Client: My target is a bacterial MaoC-like domain-containing protein, and the site is a mostly loop-covered surface beside a short stretch of helix. The binder is a 77-residue minibinder with three helices.

Target: MSQHRQTVFFEDFKIGQEDHFGRYEVTRDEVIDFARRYDPQPFHVDDEAARSSLFGGLCASGWHTCAMTMRMMVDHMKENGVASLGSPGVDEIRWLQPVFPGDVLSVQMKITNTRRLKSRPEIGNIQSDYTVLNQKGEPVLTFKSNGFFAARSAGETI

Starting binder: MTAEEFREIGTRVWRLFVRATDEAYRELRRITDELRRLARATDDPRDRRALTGRARNVARAAAEVRRLVERRARRRR

A model of the two together, with the target as the first chain:
């Protein structure tokens, strides 16, 4: 049985805290597979259409970039003993430039707010700004994240 | 033109389209004209077709940007 290892709790997150993590190699096969299933626009599935598109070559769906980012976030949380309780959503998704097969993605994160839930003081909410970078250090995706995490203690009771 | 050069133009076109300024419109028009010149100079029919189609699509993006710029200017009066 694997040991349960939540070692980082709500109180450990600090406003202004930054992190840079992840390494995701974008492959052609997965670009096409994702697009065929979820976003089959011609420039995501067909090389000829993509060459004549604004993008000039086959590129990943913006939603696929979000999915690849989520994978890096989940892996990073596991490595660092963080366990999410879920999320009510993300805000202000912006796809800043195309992502092509052969690109290598990484994630920058900055915590912008922390808040203990009034009605559930054993739970905290963490808000963070995320920037996804390609191998040239250029931003390809930004969004604002909202996540729930367990607290070690109820802290200040309602 | 190499695959990398094609992609770099795509990144630049997308950045201009998202910025959606009068300067971005003018640059998208210059890119359109350059793509048309390249299409006329290209002997390979497949490449000519791709460049011609791309020029058309970039011209459409420029027209969209122009419309957005004009709409914003009308709101400011």

Consultant: At the start, binder helix 1 lies against target L54, F55, Q97, P98 and F100, while helix 3 runs along target R51 to L54. All structures and outcomes here come from computation, with no laboratory measurement behind them. Each step makes its swaps on the best design so far, the baseline.

Client: Does Y25->H + R54->Q enhance affinity over the start?

Consultant: No, predicted affinity is greatly diminished. Binder R54 rests on target S52 and hydrogen-bonds to the backbone of target S53 and L54, while binder Y25 has no steady contact. The variant cannot be placed reliably, so neither swap can be singled out.

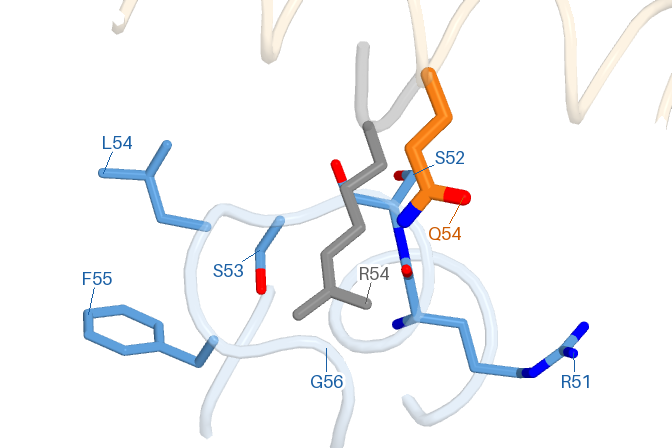
R54->Q overlaid on the earlier pose near target S52 to L54, with the old side chain gray, the new one orange and target residues blue. Here and below, any dashes link polar atoms that lie close in one sampled model; a bond that most other predictions lack is treated as absent in the text.

Client: Would it bind better or worse after E4->Q + A50->S + R75->E?

Consultant: Much worse, by prediction, with no dependable binding geometry. Of these, only binder A50 has a steady contact, against target R51. Serine makes that spot more polar, but the two charge changes could matter too.

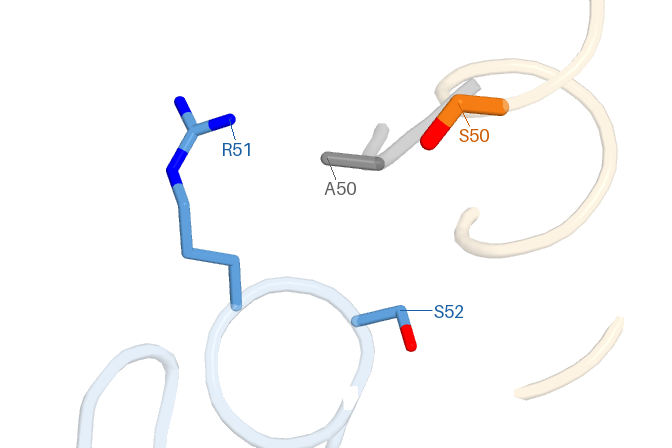
A50->S overlaid on the earlier pose, beside target R51 and S52.

Client: Is L38->K + D44->S + R54->Q predicted to be an improvement?

Consultant: Yes, an improvement, and the new baseline. Binder Q54 trades arginine's contacts for a backbone-to-backbone hydrogen bond with target S52; the other two positions make no steady contact. Binder T11 gains packing on target P98, binder W14 on target L54, and binder R46 forms a salt bridge with target E48. Binder D47 loses its bridge to target R51, and binder V58 and A61 leave target L54. The binder seems to settle differently, though R54->Q also appears in the first step and cannot take sole credit.

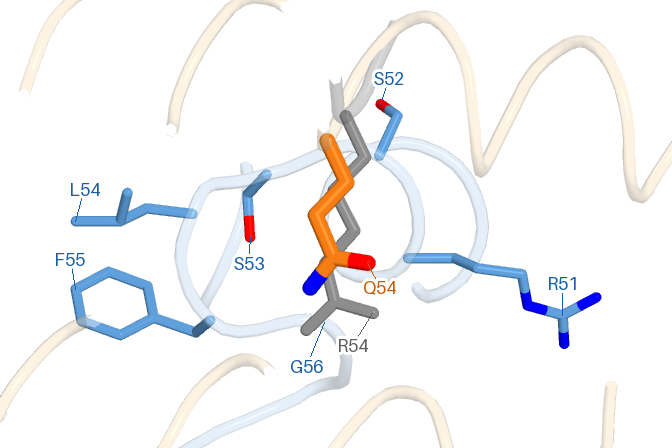
R54->Q beside target R51 to G56.

Client: With Y25->H + R49->K + A50->S, how would the binder fare?

Consultant: Likely far worse than the baseline, and its modelled placement is uncertain. Beforehand, binder R49 grazes target S52 and binder A50 meets target R51. Both steps containing Y25->H do badly, so the tyrosine may support the binder's fold, although it never changes alone.

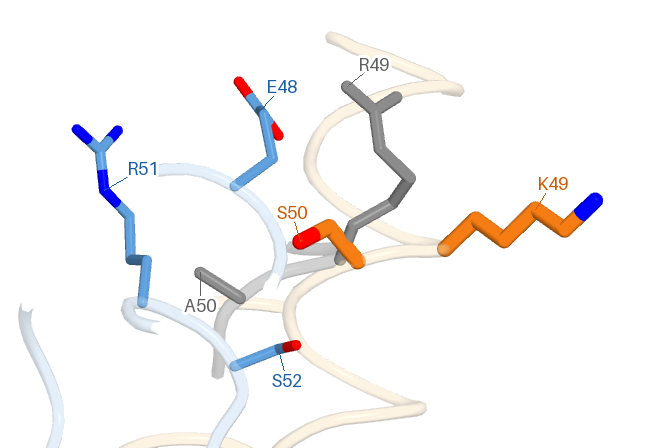
A50->S and R49->K overlaid on the earlier pose, near target E48, R51 and S52.

Client: Does V13->A + R29->L show enhanced affinity?

Consultant: No, computed affinity drops sharply, and no clear pose emerges. Binder V13 sits against target L54, whereas binder R29 has no regular partner. Alanine might weaken that hydrophobic contact in this background, but the two effects cannot be separated.

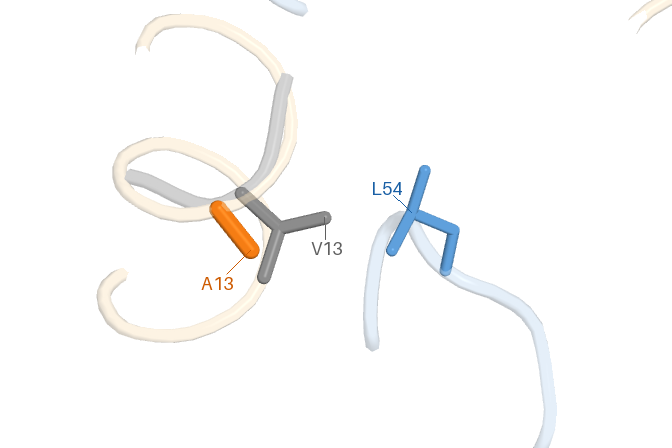
V13->A beside target L54.

Client: Better or worse after F6->E + G53->T + N57->V?

Consultant: Far worse, the prediction says. Binder F6 lies on target R51 and G56; glutamate replaces that packing with a salt bridge to the arginine. Binder T53 presses on target S52, which glycine only brushes. Binder V57 still touches target L54 but lacks asparagine's hydrogen bond to the target S52 backbone, and binder Q54 loses its bond there too. Binder D47 regains target R51, yet the added charge pairs apparently cannot replace aromatic packing and backbone bonds.

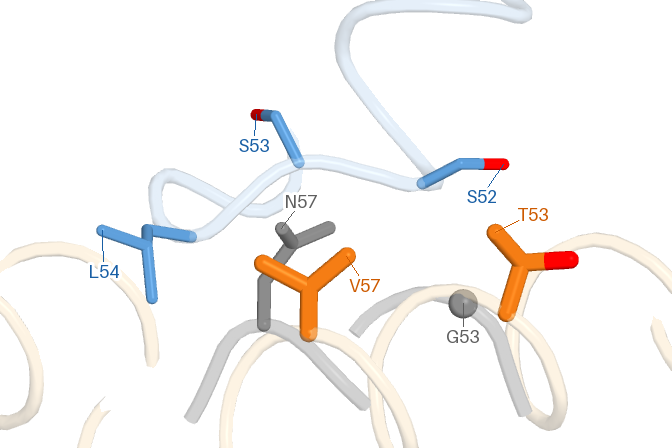
N57->V and G53->T beside target S52, S53 and L54.

Client: Is A50->S + Q54->R + R75->E an improvement on the baseline?

Consultant: No, a large predicted setback. In the baseline, binder A50 contacts target R51 and binder Q54 bonds to the target S52 backbone. Without a trustworthy pose for the variant, contacts cannot explain the loss.

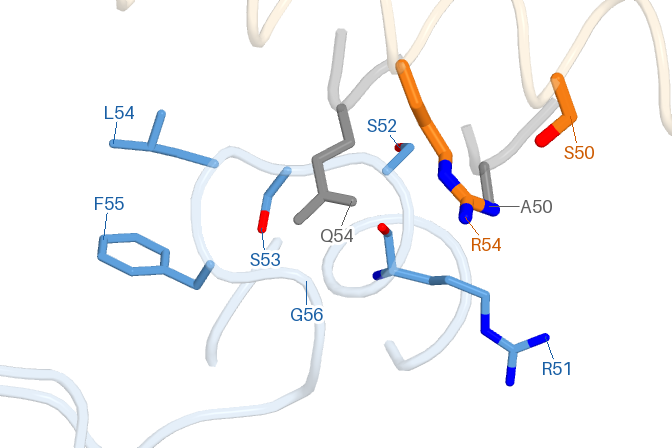
Q54->R and A50->S overlaid on the earlier pose, along target R51 to G56.

Client: Were the binder to carry V13->A + R15->K + Q54->E, how would it do?

Consultant: Likely far below the baseline, with no settled arrangement in the model. Three contacts are at stake: binder V13 with target L54, binder Q54 with target S52, and binder R15, which hydrogen-bonds to target Q97 and forms a salt bridge with target E138. Lysine keeps the charge but may serve two partners less easily than arginine's broad guanidinium group.

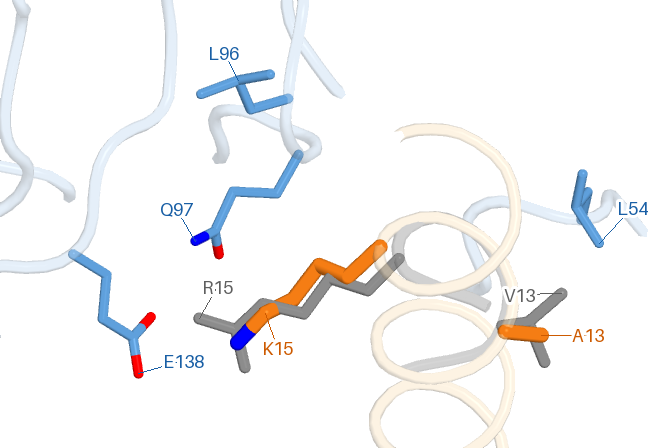
R15->K and V13->A near target L54, Q97 and E138.

Client: Does G10->N + R15->Y + Q54->F raise affinity?

Consultant: No, it is expected to fall steeply, and the binder's position becomes unclear. Binder G10 lightly touches target L54, F55 and P98, so a side chain there may crowd them. Tyrosine at binder 15 also removes the charge that pairs with target E138.

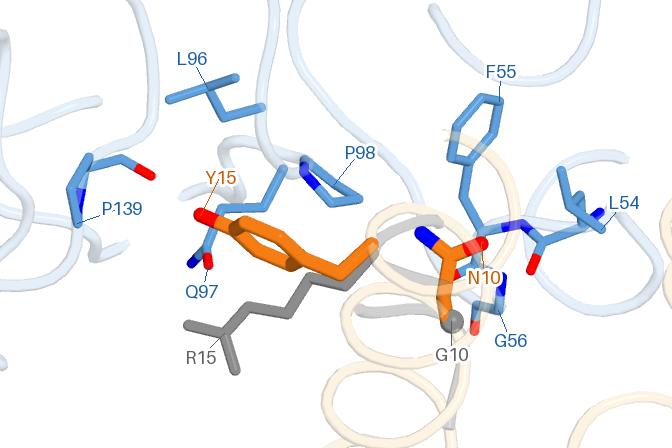
R15->Y and G10->N overlaid on the earlier pose, near target L54, F55, Q97 and P98.

Client: Would binding be better or worse after Q54->R + R66->E + V69->A?

Consultant: Much worse, as modelled. Binder R54 again rests on target S52 and bonds to the backbone of target S53 and L54, but binder W14 and N57 both lose their packing on target L54. The longer side chain may hold the loop in a less favorable fit. The other two positions have no steady target contact, though they could affect the helix bundle.

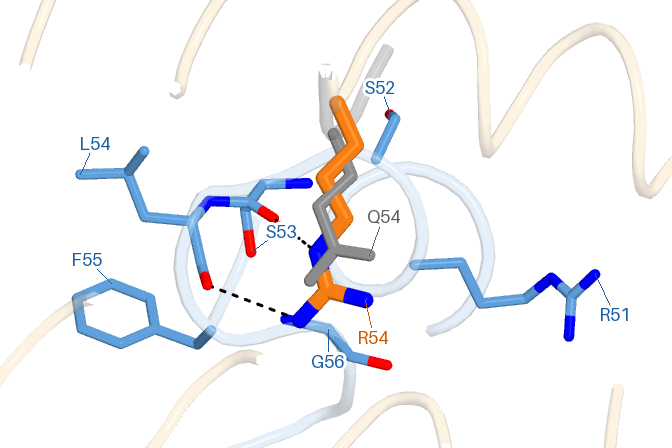
Q54->R beside target S52, S53 and L54.

Client: Is R15->E + A50->S predicted to improve things?

Consultant: No, it is a long way backward, with no reliable pose. Binder R15 pairs with target E138, so glutamate would put like charges together. That is a plausible cause, but the serine next to target R51 arrives in the same step.

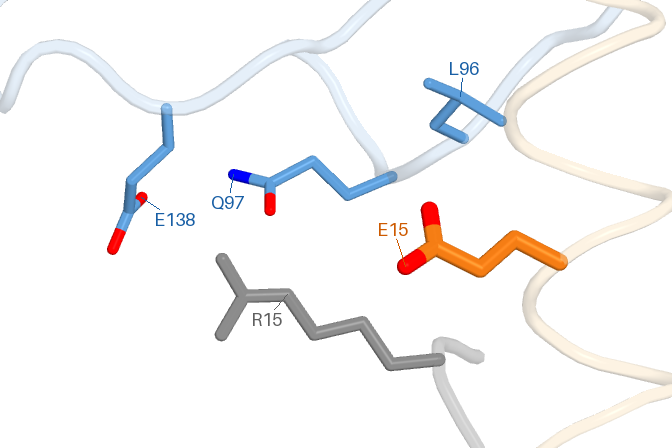
R15->E overlaid on the earlier pose, near target L96, Q97 and E138.

Client: How would F6->L + R7->E + T11->I fare?

Consultant: Likely far worse; the prediction finds no convincing placement. In the baseline, binder F6 covers target R51 and G56, binder R7 leans on target F100, and binder T11 meets target Q97 and P98. Losing a ring, reversing a charge or adding bulk could each disturb this face of helix 1.

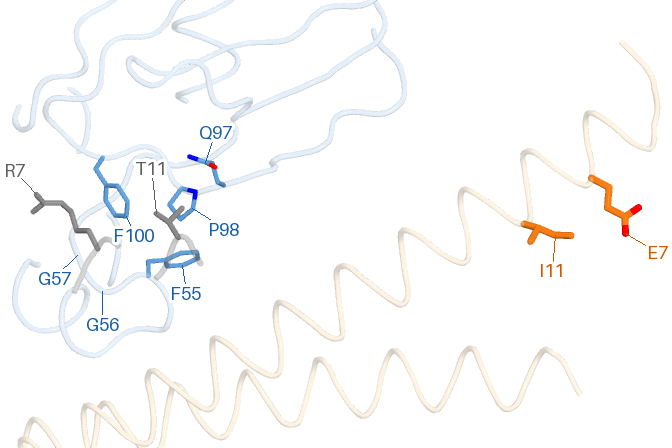
T11->I and R7->E overlaid on the earlier pose, near target Q97, P98 and F100.

Client: Does A3->D + F17->V + A50->S enhance affinity?

Consultant: Yes, predicted affinity is enhanced, and all three swaps join the baseline. Binder S50 keeps alanine's packing on target R51, and binder D3 now just reaches that arginine. Binder D47 recovers its salt bridge to target R51, and binder A61 returns to target L54. Binder position 17 has no steady contact either way. Extra negative charge near the arginine may help, and A50->S is evidently tolerated here despite appearing in several losing combinations.

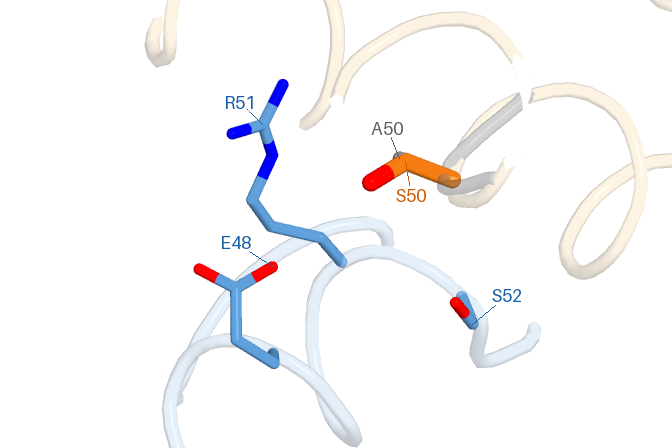
A50->S beside target E48, R51 and S52.

Client: Better or worse with G53->Y + V58->I?

Consultant: Much worse in the prediction, which leaves the pose unresolved. Binder G53 only skims target S52, as binder V58 does target L54. Both replacements are larger, and tyrosine especially may keep helix 3 from approaching the target.

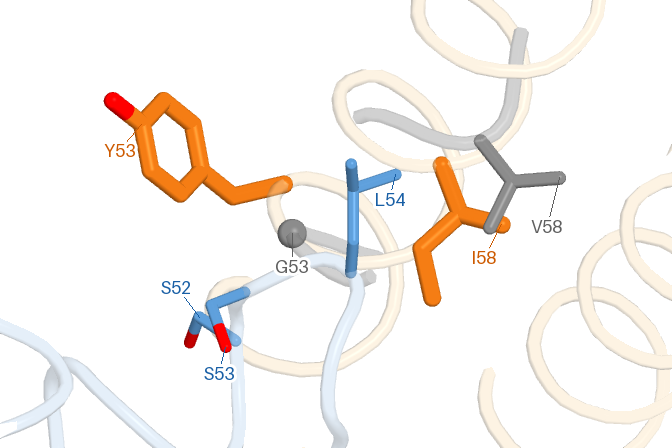
G53->Y and V58->I overlaid on the earlier pose, near target S52 to L54.

Client: Is E4->Q + R29->L an improvement?

Consultant: No, it is predicted to be roughly equal, so the baseline stays. Neither binder position holds a target contact before or after, which fits the lack of change.

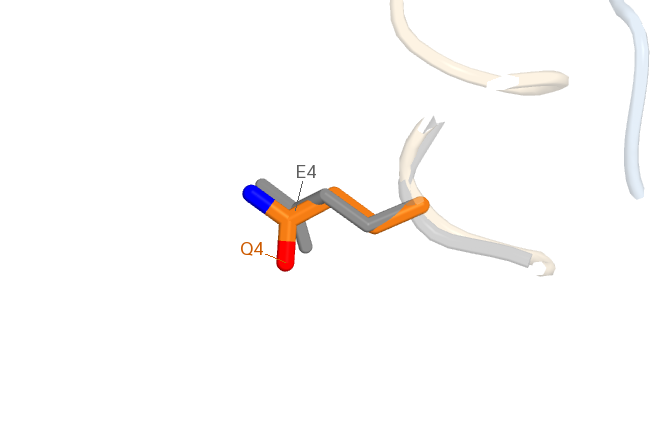
E4->Q, with no target residue close enough to draw.

Client: Were it to carry V13->A + D22->P, how would it fare?

Consultant: Likely better, by prediction, and both swaps carry forward. Binder A13 still touches target L54, while position 22 has no steady contact before or after. Binder Q54 gains packing on target L54 and a hydrogen bond to its backbone, and binder N57 gains target S53, although binder A61 loses target L54. Alanine may let the loop nestle closer. However, V13->A appears in two earlier losses, so any benefit may depend on the proline or the changed background.

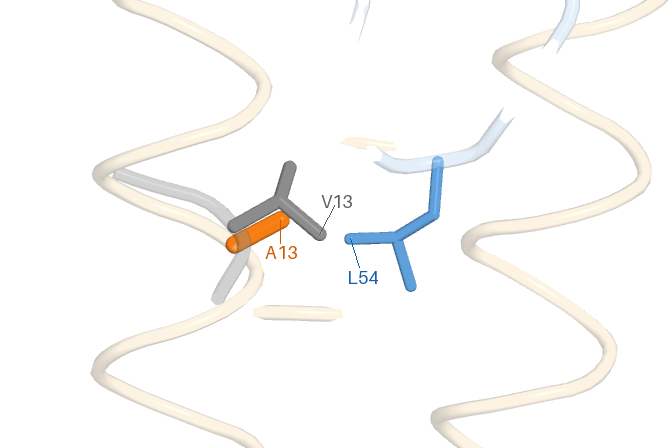
V13->A next to target L54.

Client: Does F6->M + A13->K strengthen binding?

Consultant: No, modelled binding is far weaker, with no well-defined pose. Methionine removes the flat ring lying on target R51 and G56, and lysine puts a long, charged chain beside hydrophobic target L54. Either could be responsible.

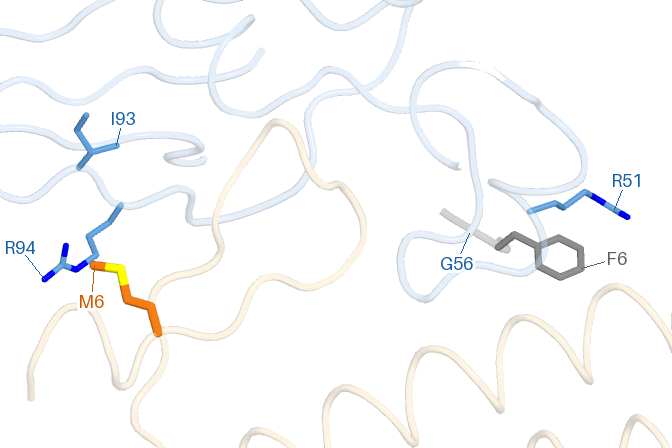
F6->M overlaid on the earlier pose, near target R51 and G56.

Client: Would it bind better or worse after F6->S + G10->Y + N57->M?

Consultant: Far worse is the prediction, and the placement is again unreliable. Serine removes the binder's F6 ring, tyrosine may not fit where binder G10 approaches the target, and methionine cannot reproduce the amide of binder N57, which bonds to the target S52 backbone.

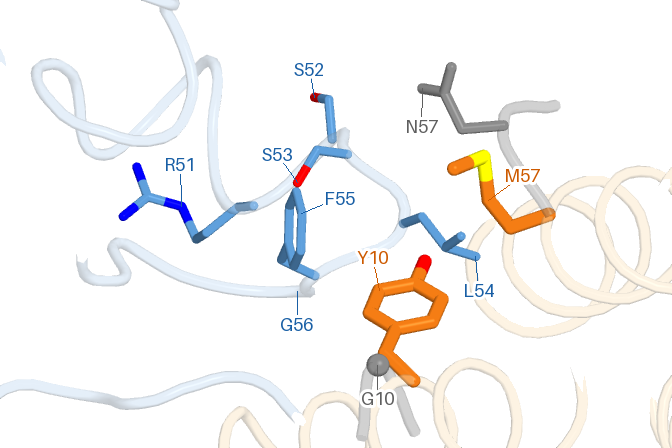
G10->Y and N57->M beside target R51 to G56.

Client: Which design comes out best overall?

Consultant: The one carrying A3->D + V13->A + F17->V + D22->P + L38->K + D44->S + A50->S + R54->Q. It is predicted to bind far better than the start, with a confidently modelled interface.

Final binder: MTDEEFREIGTRAWRLVVRATPEAYRELRRITDELRRKARATDSPRDRRSLTGQARNVARAAAEVRRLVERRARRRR

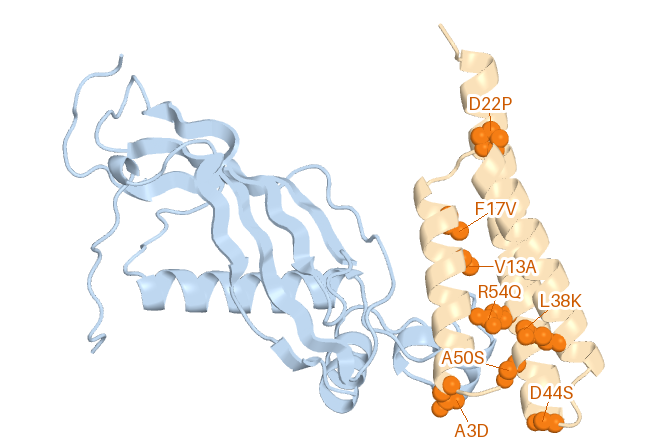
The final complex, with the target pale blue, the binder pale orange and side chains that differ from the start as orange spheres.

Client: What does this target want from a binder?

Consultant: On helix 1, the predictions favor aromatic packing. Binder F6 covers target R51 and G56. Binder W14, never swapped, touches target L54, F55, Q97 and P98 and bonds to the target W95 backbone. Binder R7, T11 and V18 extend the patch over target F100, P98 and L96, while binder R15 supplies a positive charge for target E138 and a hydrogen bond for target Q97.

Around target R51 they favor acidic and small polar partners: binder D3 and D47 form salt bridges, and binder S50 a hydrogen bond. Nearby, binder R46 pairs with target E48. Along target S52 to L54 they favor binder Q54 and N57, neutral polar residues that pack closely and bond to exposed backbone.

They disfavor combinations that enlarge binder G10 or G53, put a charge at binder 13, remove the binder's F6 ring, or replace binder R15, Q54 or N57. Since every step combines swaps, these preferences are inferences, and a swap that appears in a losing design can still belong in a better one.